The starting design is a 68-residue minibinder modelled against a HEPN domain-containing protein from Lactococcus garvieae. Every structure here is computed, and every effect on binding is a judgment drawn from a predicted interface, with nothing measured.

Target: LNIEYSNVEKEFNDILYKYFESQKLQDLIERYLTVGQNQMRVSTALLVLTSAIESYIRYGNGKNPNLQKKLNLIICGAYNKENNVSKIIKDNRDWYIHAEESKERKKLSETDLLPYVIDLQNYLREYILKELGVKDIPEVNKLVRLL

Starting binder: MTELERSQKNADELIKIIKDEQKEHPDTFDPNKYTEDNPFFKELKKKFPELSSDDIKIFIKLYTIIFY

Predicted structure:
């Protein structure tokens, strides 16, 4: 191995320490990996990912922000940074859990939902890496343009 | 050799072994298949007897997140 491997070795030990310190982070990672490593319907993946995000993210005072705010944090870096991707993900999560008639106009087909779920996986991966303390996180290009 | 230095050496060696397996067998490298009956997993357990099966699985999972 070269000098780059030695640098990764030190960073990886710190990453392991952060992983073992937090059961919540362990649970988040497990759910993220489950989606990436199993065949499932796009709507099922959406529900697993949003449930994982809902379980993990709290305000610093322990209060529980709503799903929209949690998605804003994951996608745009702050609870109050509203964006199209967070809104569409939340509306479709609500439809697939509750089948609410008021949300039917906002429902996307599995095909149209797919790029949002792919992007959510990548946003969540980047967020997980930040939580693990990884320092040079390459961002993956997203399929859906943030507005 | 301290416990910290031993742990660092083990993590370093484990990462290398996982990278080599992925490079040599990309078609069959699947983090979900590294369970108790997998020959590669058995080799890891023999090489790192101080690590539990769960620890080894966790290392493979973290490798996947970081390097995939």
């Amino acid at each position: 191995l070269n000098i780059e491997y030695s640098n990764v070795e030190k960073e990886f030990n710190d990453i392991l320490y952060k992983y073992f310190e937090s059961q919540k982070l362990q649970d988040l990672i497990e759910r993220y990996l489950t989606v990436g490593q199993n065949q499932m319907r796009v709507s099922t993946a959406l529900l697993v990912l949003t449930s994982a995000i809902e379980s993990y993210i709290r305000y610093g005072n322990g209060k529980n922000p709503n799903l929209q705010k949690k998605l804003n944090l994951i996608i745009c870096g702050a609870y109050n940074k509203e964006n199209n991707v967070s809104k569409i993900i939340k509306d479709n999560r609500d439809w697939y859990i509750h089948a609410e008639e008021s949300k039917e106009r906002k429902k996307l087909s599995e095909t149209d939902l797919l790029p949002y779920v792919i992007d959510l996986q990548n946003y969540l991966r980047e967020y997980i890496l930040k939580e693990l303390g990884v320092k040079d996180i390459p961002e993956v290009n997203k399929l859906v343009r943030l507005l | 050799m301290t416990e910290l230095e031993r742990s660092q050496k083990n993590a370093d060696e484990l990462i290398k072994i996982i990278k080599d397996e992925q490079k040599e067998h990309p078609d069959t490298f699947d983090p979900n298949k590294y369970t108790e009956d997998n020959p590669f997993f058995k080799e890891l357990k023999k090489k790192f007897p101080e690590l539990s099966s769960d620890d080894i699985k966790i290392f493979i999972k973290l490798y996947t997140i970081i390097f995939y």

The binder lays its first and third helices across a largely helical surface. From helix 1, Q8, A11, D12 and I15 meet target Y5, E9, F12 and N13. From helix 3, I58, F59, L62, I65, I66 and F67 cover a nonpolar stretch that includes target V8, F12, L16, Y19, F20, I29 and Y32. Binder K61 forms a salt bridge with target E30, and the binder's loop residue N32 hydrogen-bonds to target Q37. Each step makes substitutions in the incumbent, the best binder so far.

Step 1 is D12I/K19R. Binder D12 makes a backbone hydrogen bond to target Y5 but sits close to the like charge of target E9, while binder K19 only grazes that tyrosine. Once D12I/K19R is in the sequence, predicted affinity is much higher, and the variant becomes the incumbent. I12 lightly brushes target Y5, E9 and N13, R19 rests against target Y5, and binder K16 gains a salt bridge to target E9. Relief of charge repulsion is a plausible reason, though the arginine may contribute too.

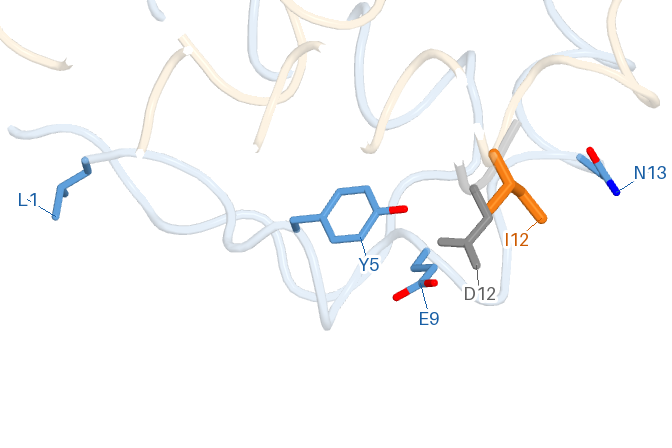
D12I beside target L1, Y5, E9 and N13, with the old side chain in gray, the new one in orange and target residues in blue. Only one of the repeated predictions is pictured each time, with dashes for its possible hydrogen bonds; a bond that most other predictions lack is treated as absent in the text.

Step 2 is S7F/I65D. Binder S7 skims target L16; binder I65 sits against target I29, Y32 and I128, with a backbone hydrogen bond to target R125. According to the prediction, this variant binds far worse than the incumbent. No reliable binding arrangement emerges. Burying a carboxylate among nonpolar groups would be costly, but the bulky phenylalanine could also interfere.

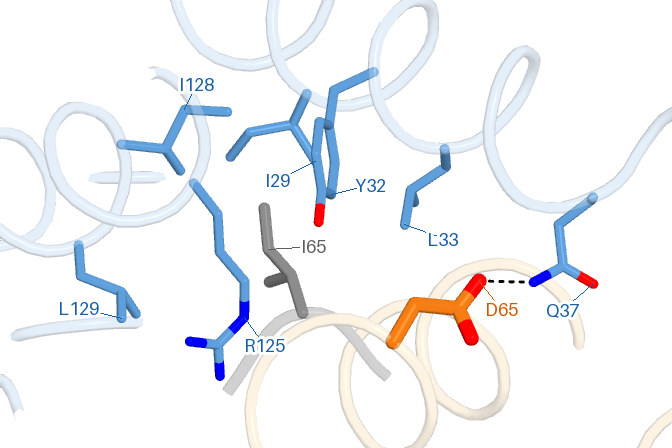
I65D with target I29, Y32, L33, R125 and I128 among the residues shown.

Step 3 is E3D, shortening a binder side chain that leans on target F20. By the model's reckoning, the variant is about as good a binder as the incumbent, which stays. D3 keeps no lasting hold on the target, suggesting that the glutamate's contact is worth little.

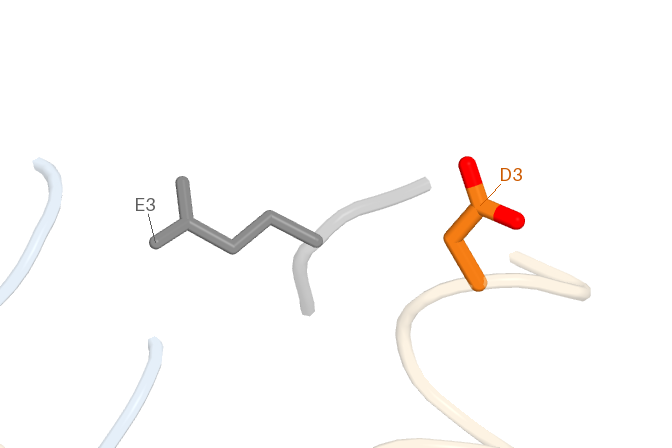
E3D, with the old binder laid onto the new pose and no target residue close enough to draw.

Step 4 is K61R/I65N. Binder K61 pairs with target E30 and lies along target L33, and binder I65 occupies the patch around target Y32. In the computational screen, the pair is predicted to weaken binding sharply. The model cannot place the binder with confidence. Arginine keeps the charge, so suspicion falls on the polar asparagine in an oily site, although neither change is isolated.

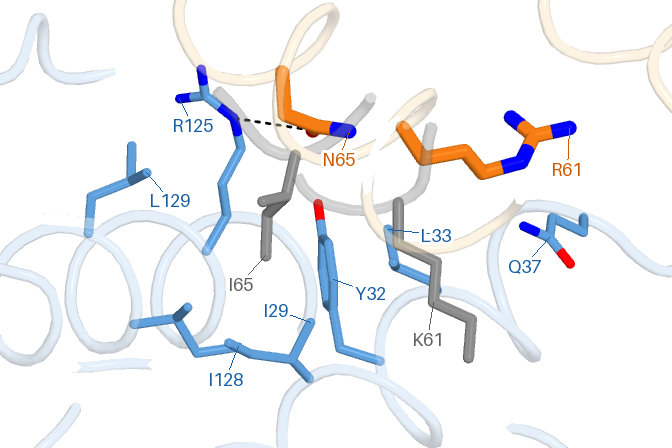
I65N and K61R near target I29, Y32, L33, Q37 and R125.

Step 5 is I15R, at a binder position that touches the rings of target Y5 and F12. As a result of I15R, much of the predicted affinity is lost. The complex has no dependable geometry. This substitution stands alone, and the likely explanation is that a long, charged side chain fits poorly against this aromatic surface.

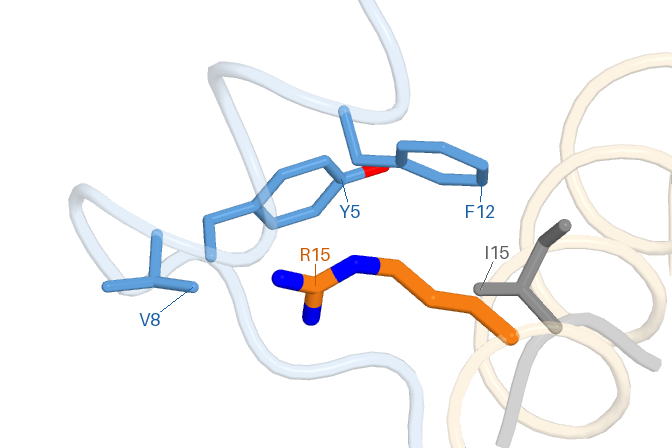
I15R with target Y5, V8 and F12.

Step 6 is L4N/F67I. Binder L4 contacts target Y17 and F20, and binder F67 contacts target Y5 and V8. The pair is predicted to strongly disfavor complex formation. Neither new residue stays in touch with the target, the binder shifts, and its A11, R19 and I66 lose contacts with target F12, Y5 and V8, respectively. Giving up nonpolar contact at both ends of the chain probably loosens the fit.

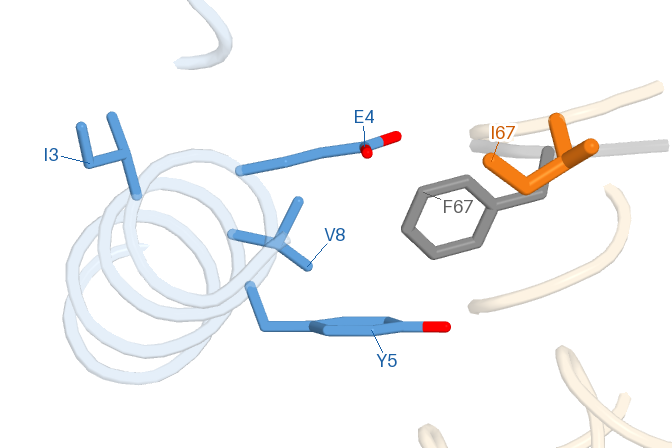
F67I with target I3, E4, Y5 and V8.

Step 7 is I65K/F67W, replacing the binder's isoleucine by target I29, Y32 and I128 and its phenylalanine by target Y5 and V8. With both in place, expected affinity is far lower. No trustworthy pose is found. Lysine brings a charge to the nonpolar patch, close to target R125, and tryptophan needs extra room; either could be responsible.

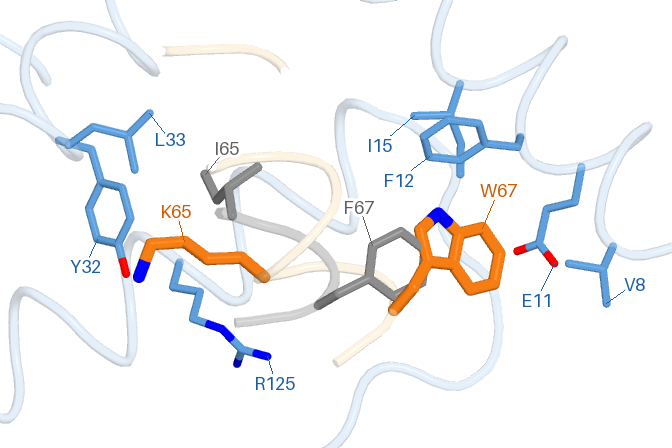
I65K and F67W with target V8, F12, I15, Y32, L33 and R125.

Step 8 is S7V, at the binder serine that just reaches target L16. The prediction has this variant binding better than the incumbent, and it is carried forward. V7 now nestles against target L16, as does binder L62. Binder K16 loses its salt bridge, and binder F59 and I65 lose contact with target L16 and I29, respectively. Covering the leucine with a small hydrophobic side chain apparently outweighs those losses.

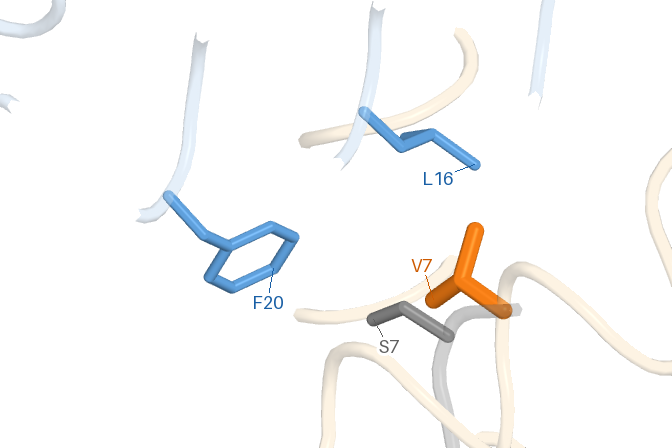
S7V with target L16 and F20.

Step 9 is K61F/F67L. Binder K61 still bridges to target E30 beside target L33, while binder F67 now only brushes target F12 and R125. By the model's reckoning, the variant is a much weaker binder than the incumbent. Its placement is uncertain. Phenylalanine cannot form the salt bridge, a reasonable explanation, though the change at binder position 67 may matter as well.

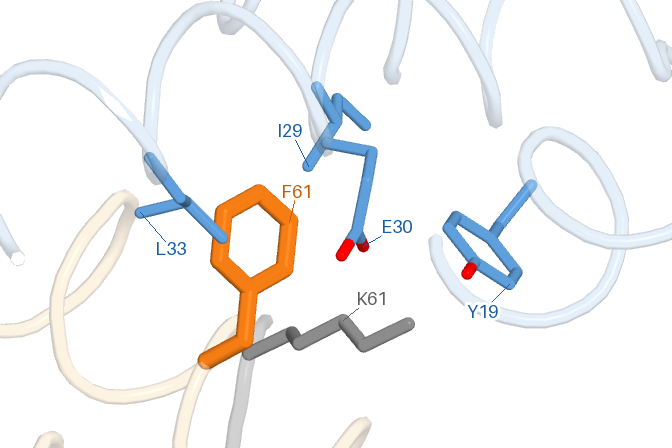
K61F, laid onto the earlier design's pose, with target Y19, I29, E30 and L33.

Step 10 is I15K/L62Y. Binder I15 lies against target V8 and F12, and binder L62 is surrounded by target F12, L16, Y19 and L132. The screen predicts that the pair greatly weakens binding. No convincing complex is modelled. The lysine echoes the charged arginine of step 5, and tyrosine may be too large for the leucine's space.

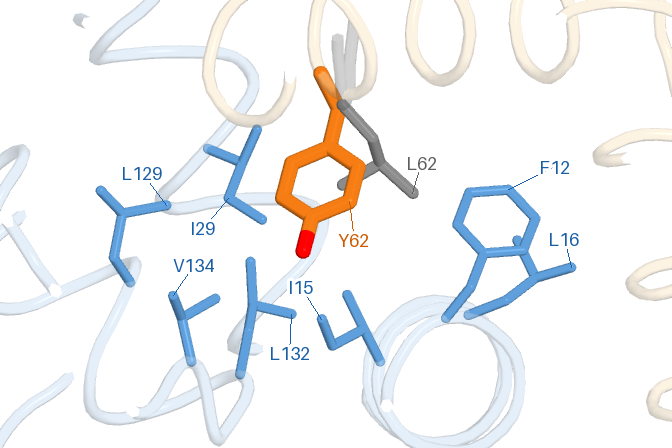
L62Y with target F12, I15, L16, L129 and L132 among the residues shown.

Step 11 is Q8E/I12V. Binder Q8 hydrogen-bonds to the backbone of target N13 and touches target L16; binder I12 rests on target E9. Predicted affinity is neither appreciably gained nor lost, so the incumbent stays. E8 still touches target N13, without the hydrogen bond, and V12 meets target Y5 and E9. The hydrogen bond seems dispensable, unless the valine offsets its loss.

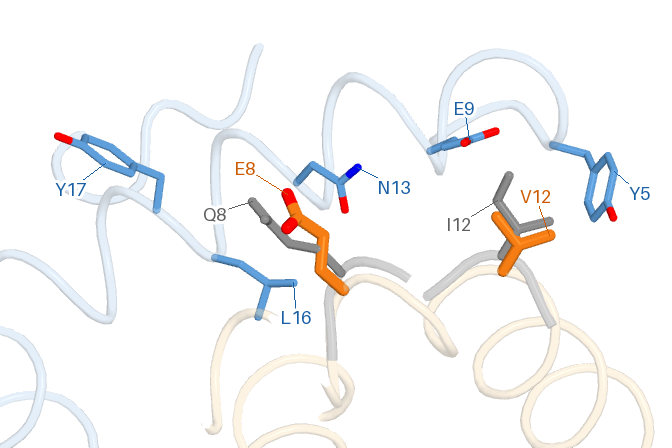
Q8E and I12V with target Y5, E9, N13, L16 and Y17.

Step 12 is H25F, in a binder loop position with no consistent target contact. The model suggests that H25F leaves complex formation essentially unaffected, and it is not kept. F25 is equally uninvolved, so its hydrophobic ring presumably has nothing on the target to cover.

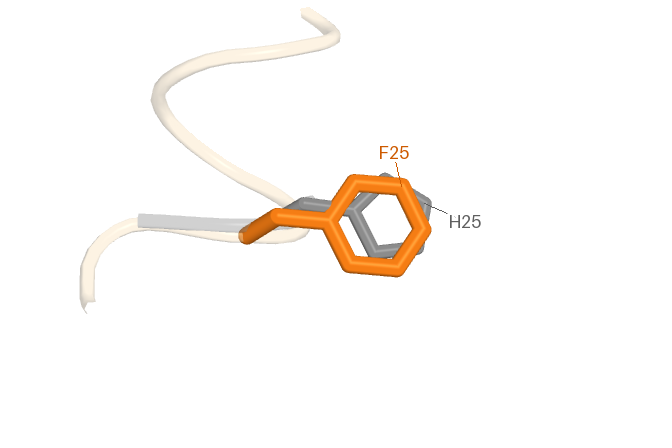
H25F, with no target residue near enough to be shown.

Step 13 is K61R/F67D, changing the binder's partner for target E30 and its light touch on target F12 and R125. Once these are in the sequence, computed affinity is far lower. The model settles on no credible pose. An acid may be unwelcome near target F12, but both variants carrying K61R fare badly, so arginine cannot be assumed a safe replacement for lysine.

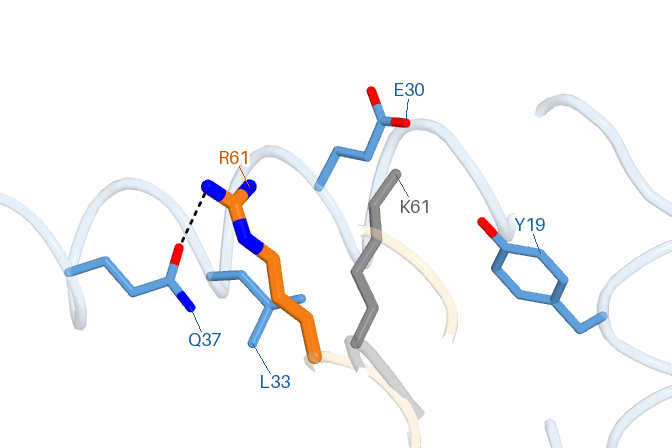
K61R with target Y19, E30, L33 and Q37.

Step 14 is A11K/F59Y. Binder A11 sits just within reach of target F12, N13 and L16, and binder F59 contacts target F12. According to the prediction, the variant binds much worse than the incumbent. K11 reaches target F20 and Y59 meets target L16 and F20, while binder E3 and L4 lose that phenylalanine and L4 also loses the leucine. The larger side chains appear to displace the beginning of helix 1.

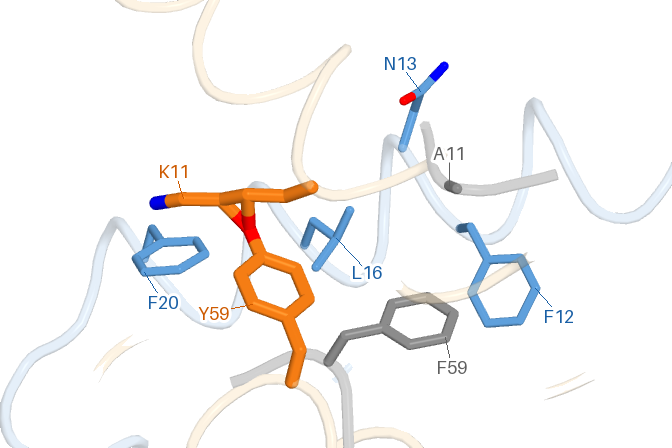
F59Y and A11K with target F12, N13, L16 and F20.

Step 15 is E3Q/I65V. Binder E3 leans on target F20, and binder I65 touches target Y32, I128 and L129. By the model's reckoning, this variant is a stronger binder than the incumbent, and it takes over. Q3 stays on target F20, while V65 contacts target Y32 and L33 and keeps the backbone hydrogen bond to target R125. Valine preserves nonpolar character and glutamine removes a charge beside a ring, but the contacts do not clearly explain the gain.

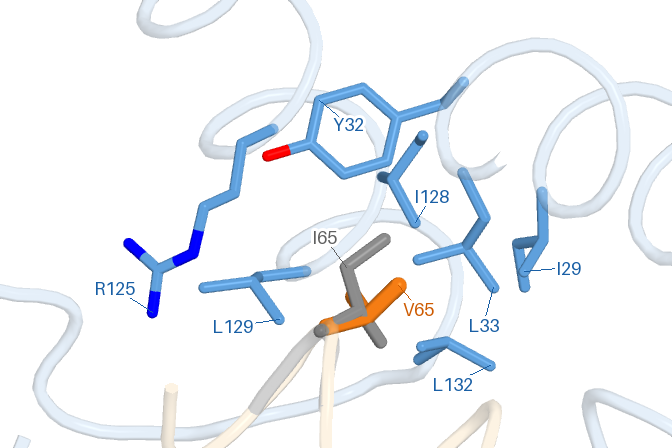
I65V with target I29, Y32, L33, R125, I128 and L129.

Step 16 is L14V/N32Y. Binder L14 makes no persistent contact, and binder N32 now simply rests against target Q37. The screen predicts that the pair strengthens binding, and both substitutions are retained. V14 remains out of contact, whereas binder Y32 spreads across target L33, G36 and Q37. Binder I66 gains target L132, though some contacts elsewhere lapse. A flat ring suits the open surface over a glycine, making tyrosine the likelier contributor, but it is not tested alone.

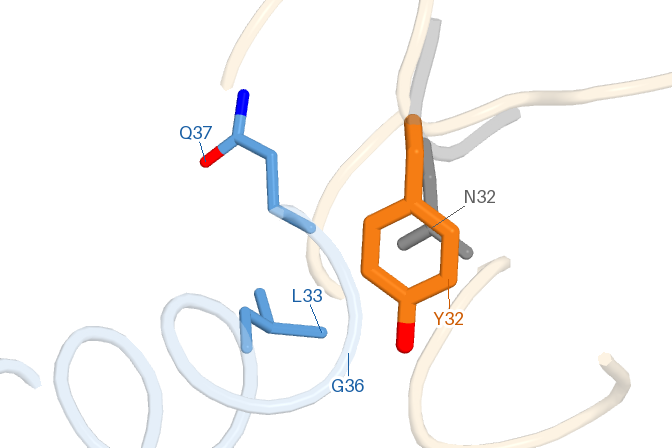
N32Y with target L33, G36 and Q37.

Step 17 is Y32L/L62D. The binder's Y32 covers target L33, G36 and Q37, and its L62 touches target L16, Y19 and L132. As a result of the pair, predicted affinity drops steeply. The binder adopts a different pose, with L32 off the target and D62 against target Y19 and F20. A charge in the nonpolar center probably disrupts the fit, and losing the loop's ring may add to the cost.

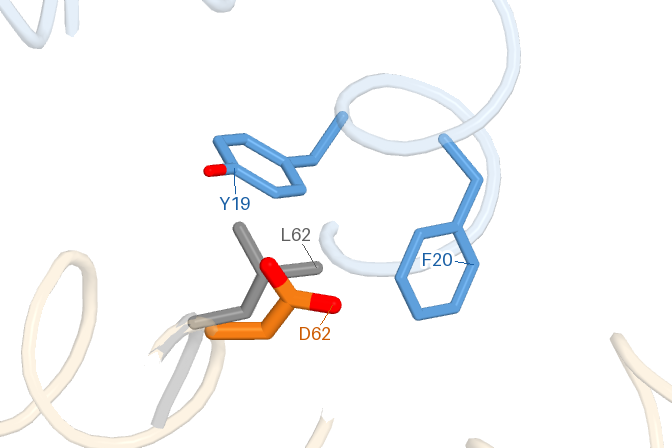
L62D by target Y19 and F20, with the old binder laid onto the new pose.

Step 18 is I15A/Y32F. Binder I15 contacts target F12, and binder Y32 lies over target L33, G36 and Q37. The prediction is that the pair disfavors complex formation, plainly but less severely than in step 17. A15 and F32 keep the same partners, while binder I66 loses target L132. Thinner coverage by alanine or the missing hydroxyl could be the cause; the contacts do not distinguish them.

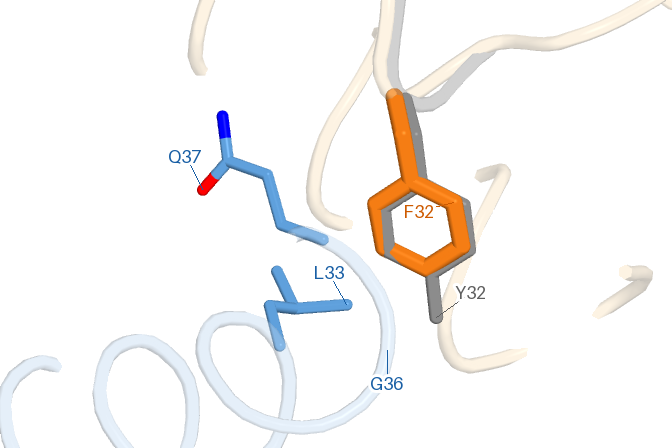
Y32F with target L33, G36 and Q37.

Step 19 is I12V/V65I. Binder I12 touches target Y5, V8 and E9, and binder V65 touches target Y32, with its backbone bonded to target R125. With these two exchanged, expected affinity is about unchanged, and the incumbent stays. V12 retains only target E9, while I65 adds target I29 and I128. Either both positions accept both branched residues, or opposing effects cancel.

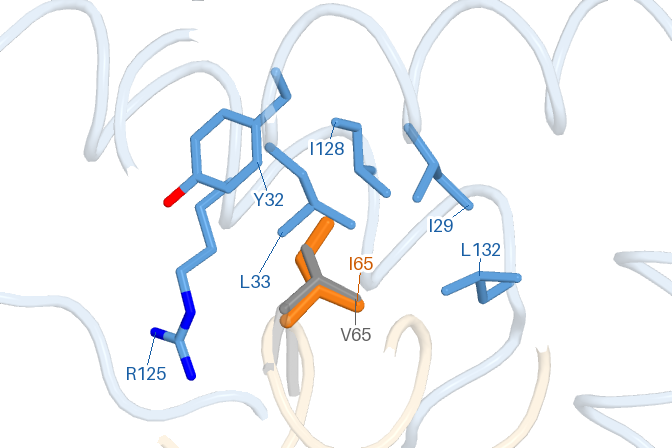
V65I with target I29, Y32, L33, R125, I128 and L132.

The best design overall is the one from step 16, carrying E3Q/S7V/D12I/L14V/K19R/N32Y/I65V. It is predicted to bind far better than the start, with a confidently modelled interface.

Final binder: MTQLERVQKNAIEVIKIIRDEQKEHPDTFDPYKYTEDNPFFKELKKKFPELSSDDIKIFIKLYTVIFY

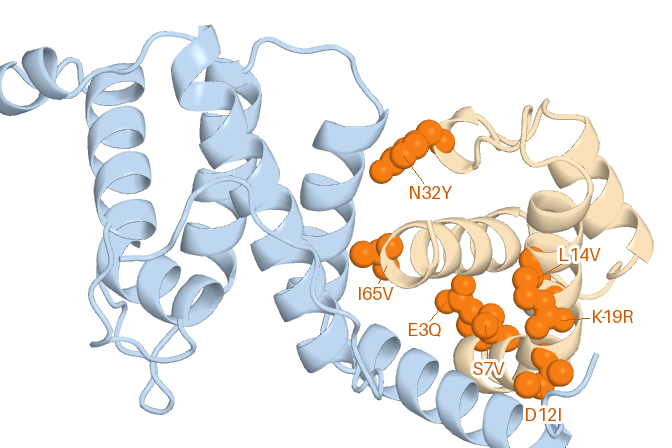
The final complex, with the target in pale blue, the binder in pale orange and side chains that differ from the start as orange spheres.

The predictions favor a binder that covers this target's nonpolar helical surface with modestly sized hydrophobic side chains. On helix 1, that means leucine at 4 and valine at 7 over target L16, alanine at 11 and isoleucine at 15 against target F12, and isoleucine or valine at 12, in place of an acid, beside target E9. On helix 3, binder I58 and L62 cover target Y19 and its neighbors, valine or isoleucine at 65 meets target Y32, and binder I66 reaches target I15, L129, L132 and V134. Backbone hydrogen bonds from binder 65 and 66 to target R125 complete that end. The favored design also has lysine at 61 opposite target E30 and a loop tyrosine at 32 over target G36.

The predictions argue against a long, charged residue at binder 15, charged or polar residues at 62 and 65, and extra bulk at 11 and 59 together. Binder K61 and F67 are best kept, since every variant replacing either is predicted to bind far worse. Only the benefit of S7V and the cost of I15R are isolated by single substitutions, so the other preferences are inferences from paired changes and modelled contacts.